Substitutions in a minibinder against a bacterial pyrophosphokinase

The target was bacterial 2-amino-4-hydroxy-6-hydroxymethyldihydropteridine pyrophosphokinase.

Target sequence: MSTTLHKAIIGVGSNIDPWTHIEKAEQILASEADLRGIAAYAVTKPVGVTDQTDFVNGAYYVVTPLEREQFVAFLKDVENRLGRVRGPQKFGPRTMDLDLVAWDEDVLDKDFYRYDHVRIPVSELIDRYQLKLRKQKMNHIEEEEHGSAKRFTESD

Starting binder sequence: SPMTFEEFKAQVRALLASGASDEAIKGLIAKYIQQQGGLVSQDVLSEMNKNPRAKRLFKELFKQ

A model of the two together, with the target as the first chain:
Amino acid sequence: MSTTLHKAIIGVGSNIDPWTHIEKAEQILASEADLRGIAAYAVTKPVGVTDQTDFVNGAYYVVTPLEREQFVAFLKDVENRLGRVRGPQKFGPRTMDLDLVAWDEDVLDKDFYRYDHVRIPVSELIDRYQLKLRKQKMNHIEEEEHGSAKRFTESD
Amino acid sequence: SPMTFEEFKAQVRALLASGASDEAIKGLIAKYIQQQGGLVSQDVLSEMNKNPRAKRLFKELFKQ
């Protein structure tokens, strides 16, 4: 308790009525947590024909006094209240996914390094709020022993 | 030259005020989002939410 407020970055995804579920998720997080920031949402197919399912990704920055396991449980509760599919056999539709991507200075979800739909919105929040993440930089130090140039010299 | 958010906002409001067709308004919204690389900022969402017709037309662009 005396220790801290924690900084959480949450990855967001929805492909069923995404704007309605996003609105609800934002309202829940704003009222039940300390929602500090919302990244721009990325839409896979923004053209307005009647097409297929649009997929929307984003990220939230939340500050919380909860411990990590309690915060993950809170996120799962929010997912359930937003009608998380309970199909037992296969992946059902996703009304709202809320994944803990980073906690304090640690990246917990390796998808941050693998997918643009996670990296872009999360990086927006990191930059906007000047968040510090222990990540490749610590590995860079150890990897300096292996191959270095990337640190900075390269850019284009 | 790309449309700024303020220009987008002003144009949406003008189309709404003039009673433009749903297709004209949806076309403008879709064009702007496409210009933004598929990104929908909180400013855009806030603007769409200010008018019930705009909100409905925005959601129609992303039908399931």

Every structure and binding outcome described here came from computational prediction, not from measurement.

1. In this binder, V40I with Q42V reduced predicted binding. In the starting design, the binder's loop residue Val40 rested against target Trp19 and made a backbone hydrogen bond with target Tyr41, while Gln42, in binder helix 3, hydrogen-bonded to target Glu26 and touched target Ile38. The variant could not be placed reliably, so its contacts were unknown. A valine side chain cannot hydrogen-bond to glutamate, which may have contributed. The starting design was kept.

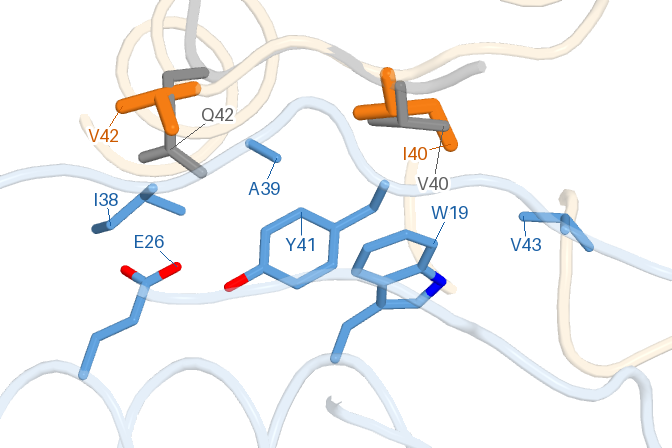
V40I and Q42V near target Trp19, Glu26, Ile38 and Tyr41, with old side chains in gray, new ones in orange and target residues in blue. These views use one predicted model apiece and draw its polar contacts as dashes; only those that persist from model to model count as bonds in the text.

2. The predicted effect of V40Q, F58I and F62I on binding was strongly negative. Binder Val40 and the two helix 4 phenylalanines had all packed against target Trp19, with Phe62 also reaching target Val43. No dependable pose emerged, but a polar amide and two smaller, branched side chains probably covered the tryptophan's broad indole ring poorly.

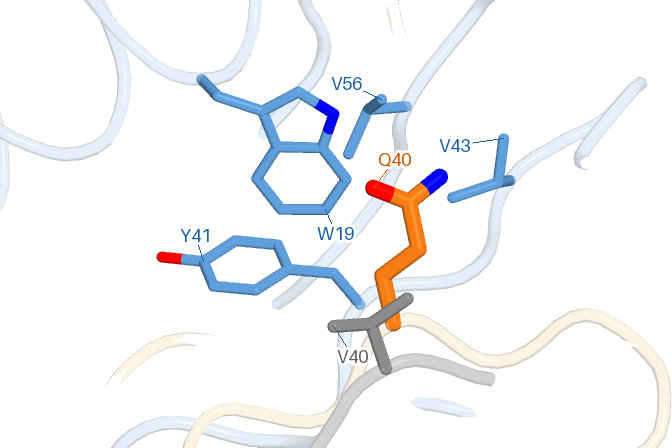
V40Q, overlaid on the earlier design's pose, with target Trp19, Tyr41 and Val43.

3. With L45K and F58A, the binder's modelled hold on the target loosened greatly. Leu45, in binder helix 3, had lain against target Trp19 and Tyr41, and binder Phe58 against the same tryptophan. The new arrangement was uncertain. Either placing a charge in this hydrophobic cluster or removing a ring from it could have been costly.

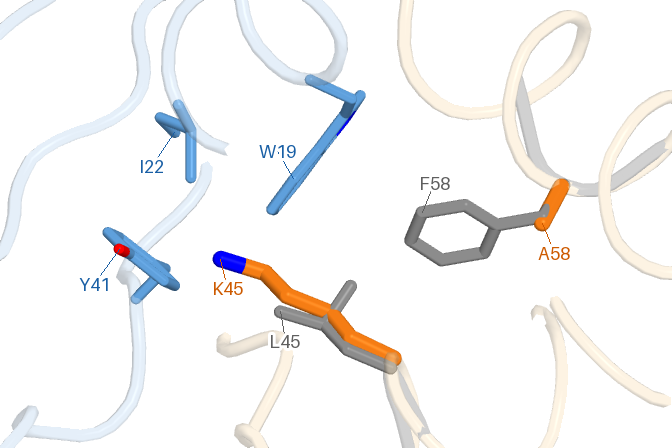
L45K and F58A, overlaid on the earlier design's pose, with target Trp19, Ile22 and Tyr41.

4. For L39I, E60K and L61I, the prediction was reduced binding. The binder's loop residue Leu39 had contacted target Ala42. In binder helix 4, Glu60 had no consistent partner and Leu61 only grazed target Val47 and Asp54. These sparse contacts did not explain the loss, and the variant gave no trustworthy pose for comparison.

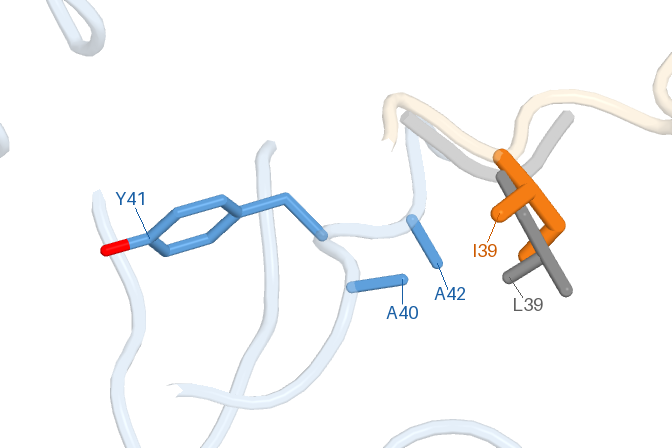
L39I with target Ala40, Tyr41 and Ala42.

5. The variant carrying L45M, F58Y and K59L was predicted to be a much weaker binder than the best design so far. All three original binder residues had touched target Trp19, and Lys59, in helix 4, had also hydrogen-bonded to target Thr20. Leucine could not supply that bond, and the flexible methionine or the added tyrosine hydroxyl may have disturbed the packing, although the new contacts were unresolved.

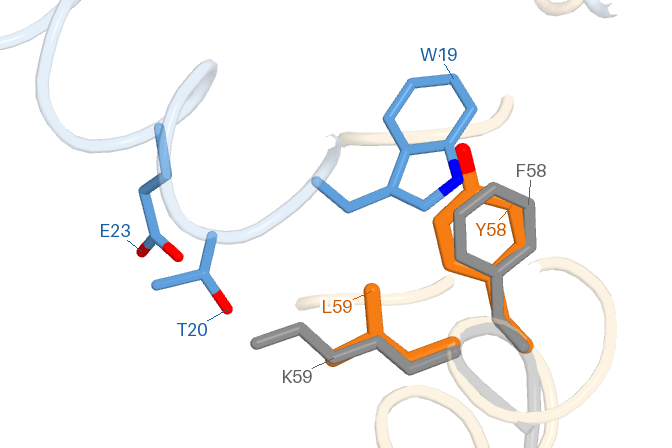
K59L and F58Y, overlaid on the earlier design's pose, with target Trp19, Thr20 and Glu23.

6. In short, L45H with L61E was far worse for predicted binding. Both substitutions replaced a binder leucine with a polar residue, and no reliable complex resulted. Because Leu61 had been peripheral, the loss of Leu45 from against target Trp19 and Tyr41 seemed the likelier cause, in keeping with variant 3. An effect of Glu61 on the binder's own fold could not be excluded.

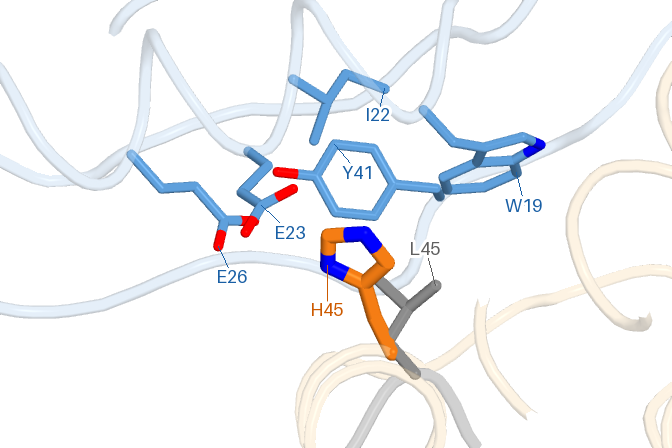
L45H with target Trp19, Ile22, Glu23, Glu26 and Tyr41.

7. In this binder, S41T with F62S lowered predicted binding. Ser41, in the binder's loop, had only brushed target Ala40, whereas binder Phe62 had spanned target Trp19 and Val43. The variant's placement was uncertain, but a small, polar serine would be expected to leave much of that hydrophobic surface uncovered.

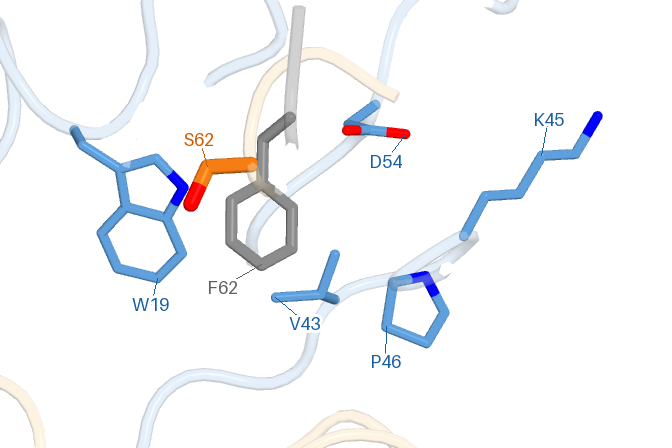
F62S, overlaid on the earlier design's pose, with target Trp19, Val43 and Asp54.

8. The computed effect of S41I, Q42L and F58I on binding was strongly negative. No pose was reliable enough to show new contacts. Like valine in variant 1, leucine at binder position 42 offered target Glu26 no hydrogen bond, and, as in variant 2, binder Ile58 offered target Trp19 no aromatic ring. These possible costs could not be separated from that of the bulkier loop residue.

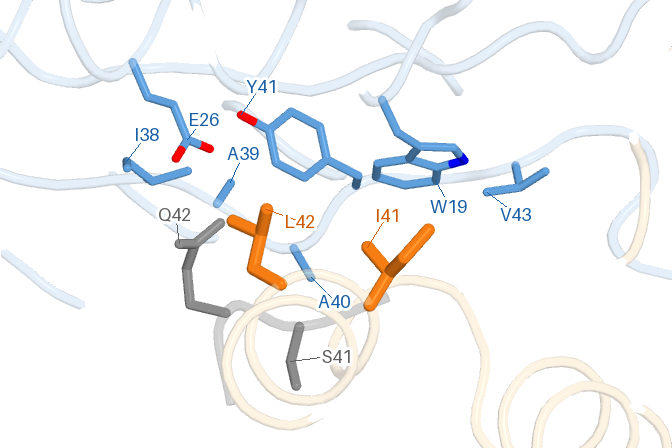
Q42L and S41I, overlaid on the earlier design's pose, with target Glu26, Ile38, Ala40 and Tyr41.

9. With L45Y, K55Y and K63A, the predicted hold on the target loosened sharply. In binder helix 4, Lys55 had formed a salt bridge with target Glu23, while Lys63 had no lasting contact. Tyrosine at position 55 removed the charge needed for that bridge, and at position 45 it may have been too bulky beside target Trp19 and Tyr41. The modelled complex was too uncertain to check this.

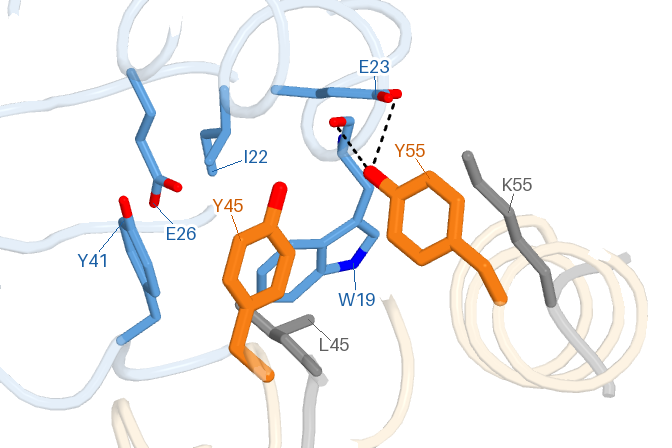
L45Y and K55Y with target Trp19, Glu23 and Tyr41.

10. For V40F with Q64Y, the prediction was greatly reduced binding. The binder's terminal Gln64 had made only glancing contact with target Asn15 and Asp51, whereas binder Val40 sat against target Trp19 where the two backbones paired. A phenyl ring there may have crowded the pairing, though no well-defined pose was available to show it.

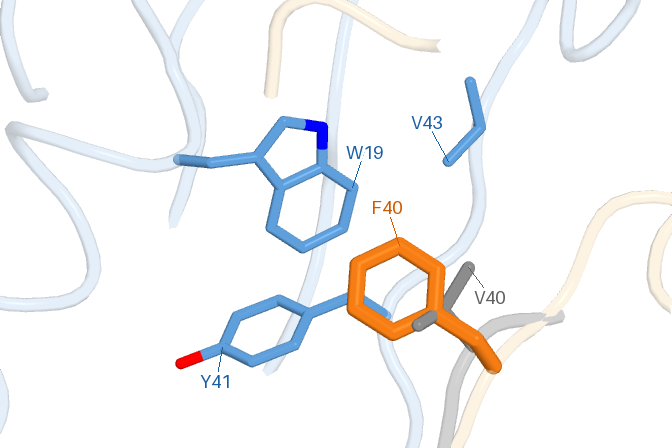
V40F, overlaid on the earlier design's pose, with target Trp19, Tyr41 and Val43.

11. The variant carrying K55R and F58V was computed to bind more weakly than the best design so far. Its contacts could not be assigned. Arginine preserved the positive charge with which binder Lys55 had engaged target Glu23, so removal of the Phe58 ring from target Trp19 was the more plausible cause, although arginine's different shape might also have mattered.

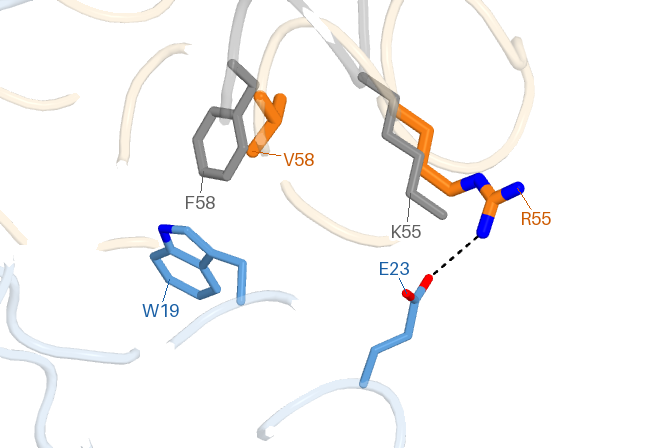
K55R and F58V with target Trp19 and Glu23.

12. In a word, the prediction for L39I, S41M and E60R was worse. Binder Leu39 had met target Ala42, binder Ser41 had skimmed target Ala40, and the variant had no settled pose. As in variant 4, an isoleucine in the loop accompanied a charge reversal at binder position 60, so their effects remained entangled. The starting design was still the best design so far.

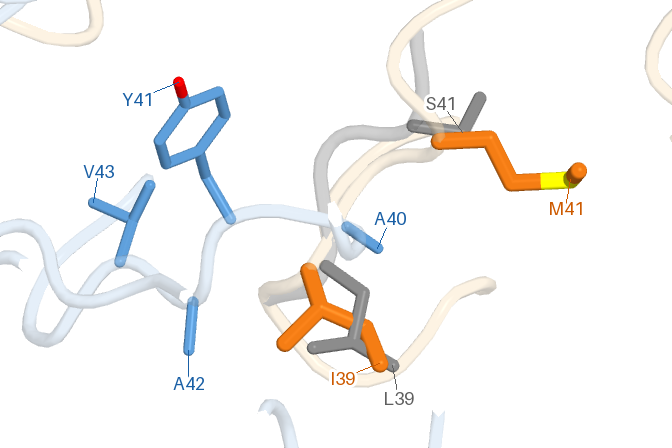
L39I and S41M, overlaid on the earlier design's pose, with target Ala40, Tyr41 and Ala42.

13. In this binder, Q11K, S18A and N51D did not appreciably alter predicted binding. Positions 11 and 18 lay in binder helix 1 and position 51 in a loop. None engaged the target consistently before or after substitution, which probably explained the tolerance. The changes were not carried forward.

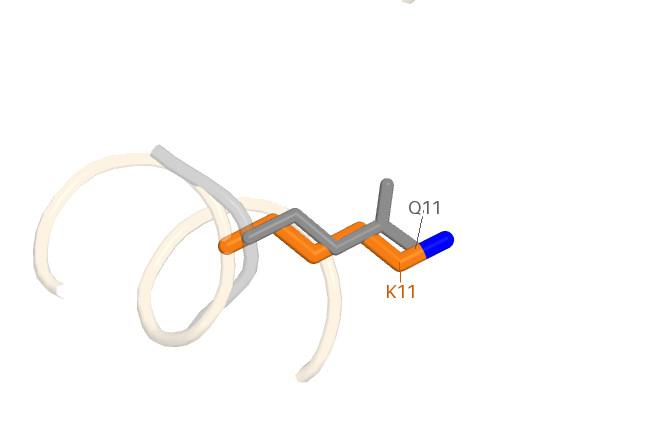
Q11K, with no target residue close enough to be drawn.

14. The predicted effect of S41T, Q42R and K59Y on binding was strongly positive. Binder Arg42 kept the packing against target Ile38 and replaced glutamine's hydrogen bond to target Glu26 with a salt bridge. Binder Tyr59 gave up lysine's hydrogen bond to target Thr20, but lay against target Trp19 and Thr20 and hydrogen-bonded to target Glu23. Binder Thr41, like serine, scarcely met target Ala40. Elsewhere, binder Leu39 shifted from target Ala42 to Ala40, and binder Phe62 and Lys63 gained contacts with target Pro18 and Asp17, respectively. Arginine's charge and tyrosine's ring and hydroxyl appeared well matched to a target helix bearing both a tryptophan and glutamates, but no substitution was tested alone. This variant became the best design so far.

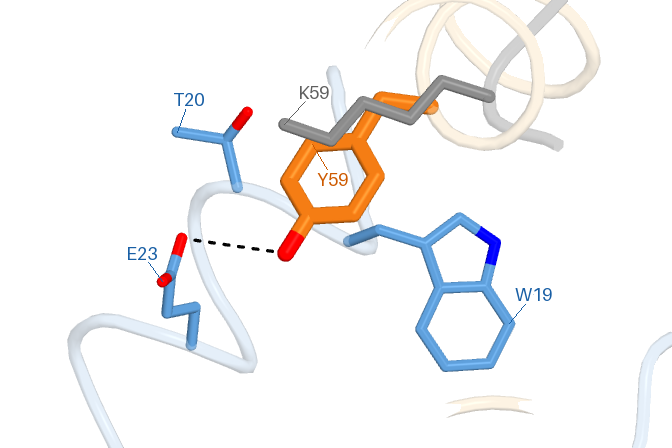
K59Y with target Trp19, Thr20 and Glu23.

15. With M48I and N49K added, the modelled hold on the target tightened. Neither original residue, both in binder helix 3, had made a persistent target contact. Ile48 still made none, and Lys49 only just reached target Glu23. Extra positive charge near the target's glutamates, or altered packing within the binder, may have helped, but the contacts alone did not account for the gain. Both substitutions were carried forward.

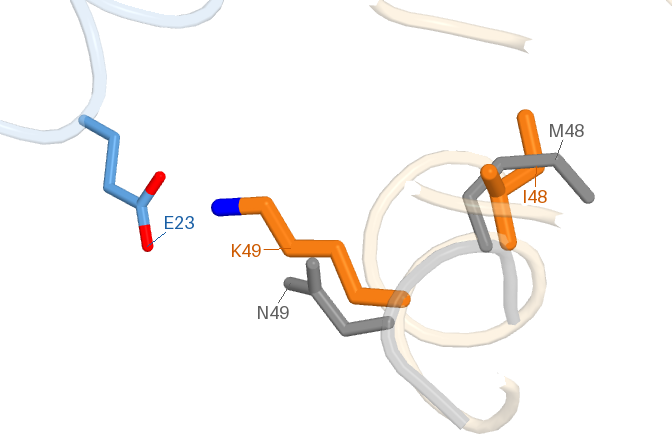
N49K and M48I with target Glu23.

16. For S18A, K31E and R56K, the prediction was essentially unchanged binding. These residues, in binder helices 1, 2 and 4, had no stable target partner in either form. Even the charge reversal at position 31 was accommodated in this combination, presumably because it lay outside the interface. The design from variant 15 was retained.

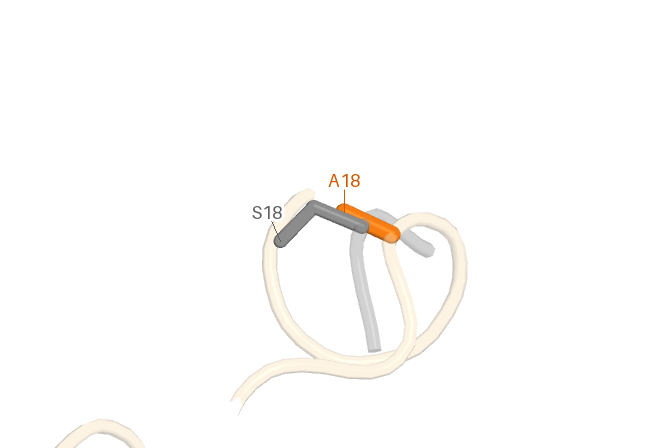
S18A, with no target residue near enough to be shown.

17. The variant carrying Q11K and N51D was predicted to be neither clearly stronger nor clearly weaker than the best design so far. As in variant 13, these helix 1 and loop positions of the binder made no regular target contact with either the neutral or the charged side chains. Neither substitution was kept.

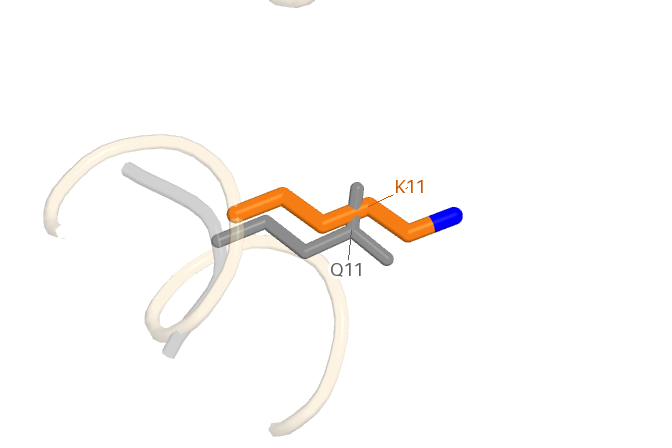
Q11K, with no target residue within drawing range.

18. In short, G38M with K63N was far worse for predicted binding. In the binder's loop, Met38 retained glycine's backbone hydrogen bond with target Val43 and added packing against it. Binder Asn63 still touched target Asp17, and now also contacted target Trp19 and hydrogen-bonded to its backbone. However, binder Tyr59 lost its packing against target Thr20, binder Phe62 lost target Pro18, and binder Leu39 returned from target Ala40 to Ala42. The local gains may thus have come at the expense of the wider fit, perhaps because glycine allowed a loop shape that methionine disfavored, although neither substitution was isolated. The variant was discarded.

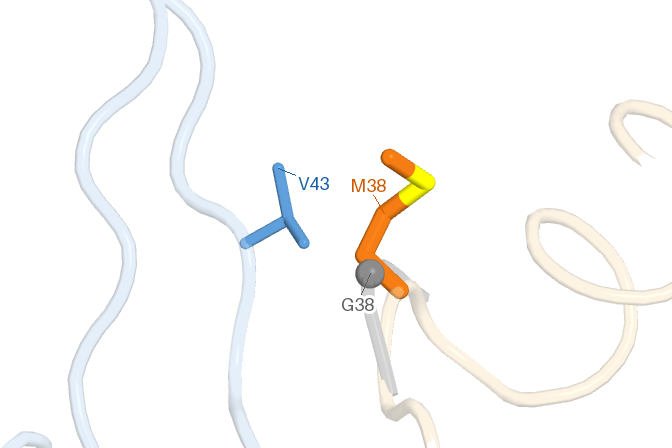
G38M with target Val43.

The best design overall was variant 15, which carried S41T, Q42R, M48I, N49K and K59Y. It was predicted to bind far better than the starting design, and its interface was modelled with confidence.

Final binder sequence: SPMTFEEFKAQVRALLASGASDEAIKGLIAKYIQQQGGLVTRDVLSEIKKNPRAKRLFYELFKQ

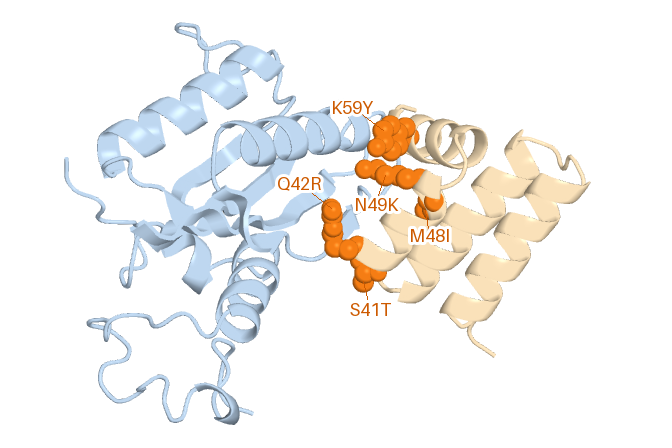
The whole final complex, with the target in pale blue, the binder in pale orange and the side chains that differ from the start as orange spheres.

Taken together, the predictions favored a binder that surrounded target Trp19 with hydrophobic side chains: compact aliphatic ones at Val40 and Leu45, and aromatic rings at Phe58, Tyr59 and Phe62. In the final design, binder Leu45 also met target Tyr41, and binder Phe62 reached target Pro18, Val43 and Asp54. Alongside this cluster, binder Gly38 and Val40 made backbone hydrogen bonds with target Val43 and Tyr41, respectively, with binder Leu39 resting on target Ala40. At the edge, binder Lys63 and Gln64 lay against target Asp17 and Thr53.

The predictions also favored positive charges and hydrogen-bond donors facing the acidic side of the target helix: binder Arg42 for target Glu26, and binder Lys55 and Tyr59 for target Glu23, with binder Lys49 close by. They disfavored variants with polar or larger residues at binder positions 40 and 45, nonaromatic residues at 58 or 62, aliphatic residues at 42, or isoleucine at 39, as well as the pairing of G38M with K63N. Because every variant combined substitutions, these preferences were inferences from groups of changes.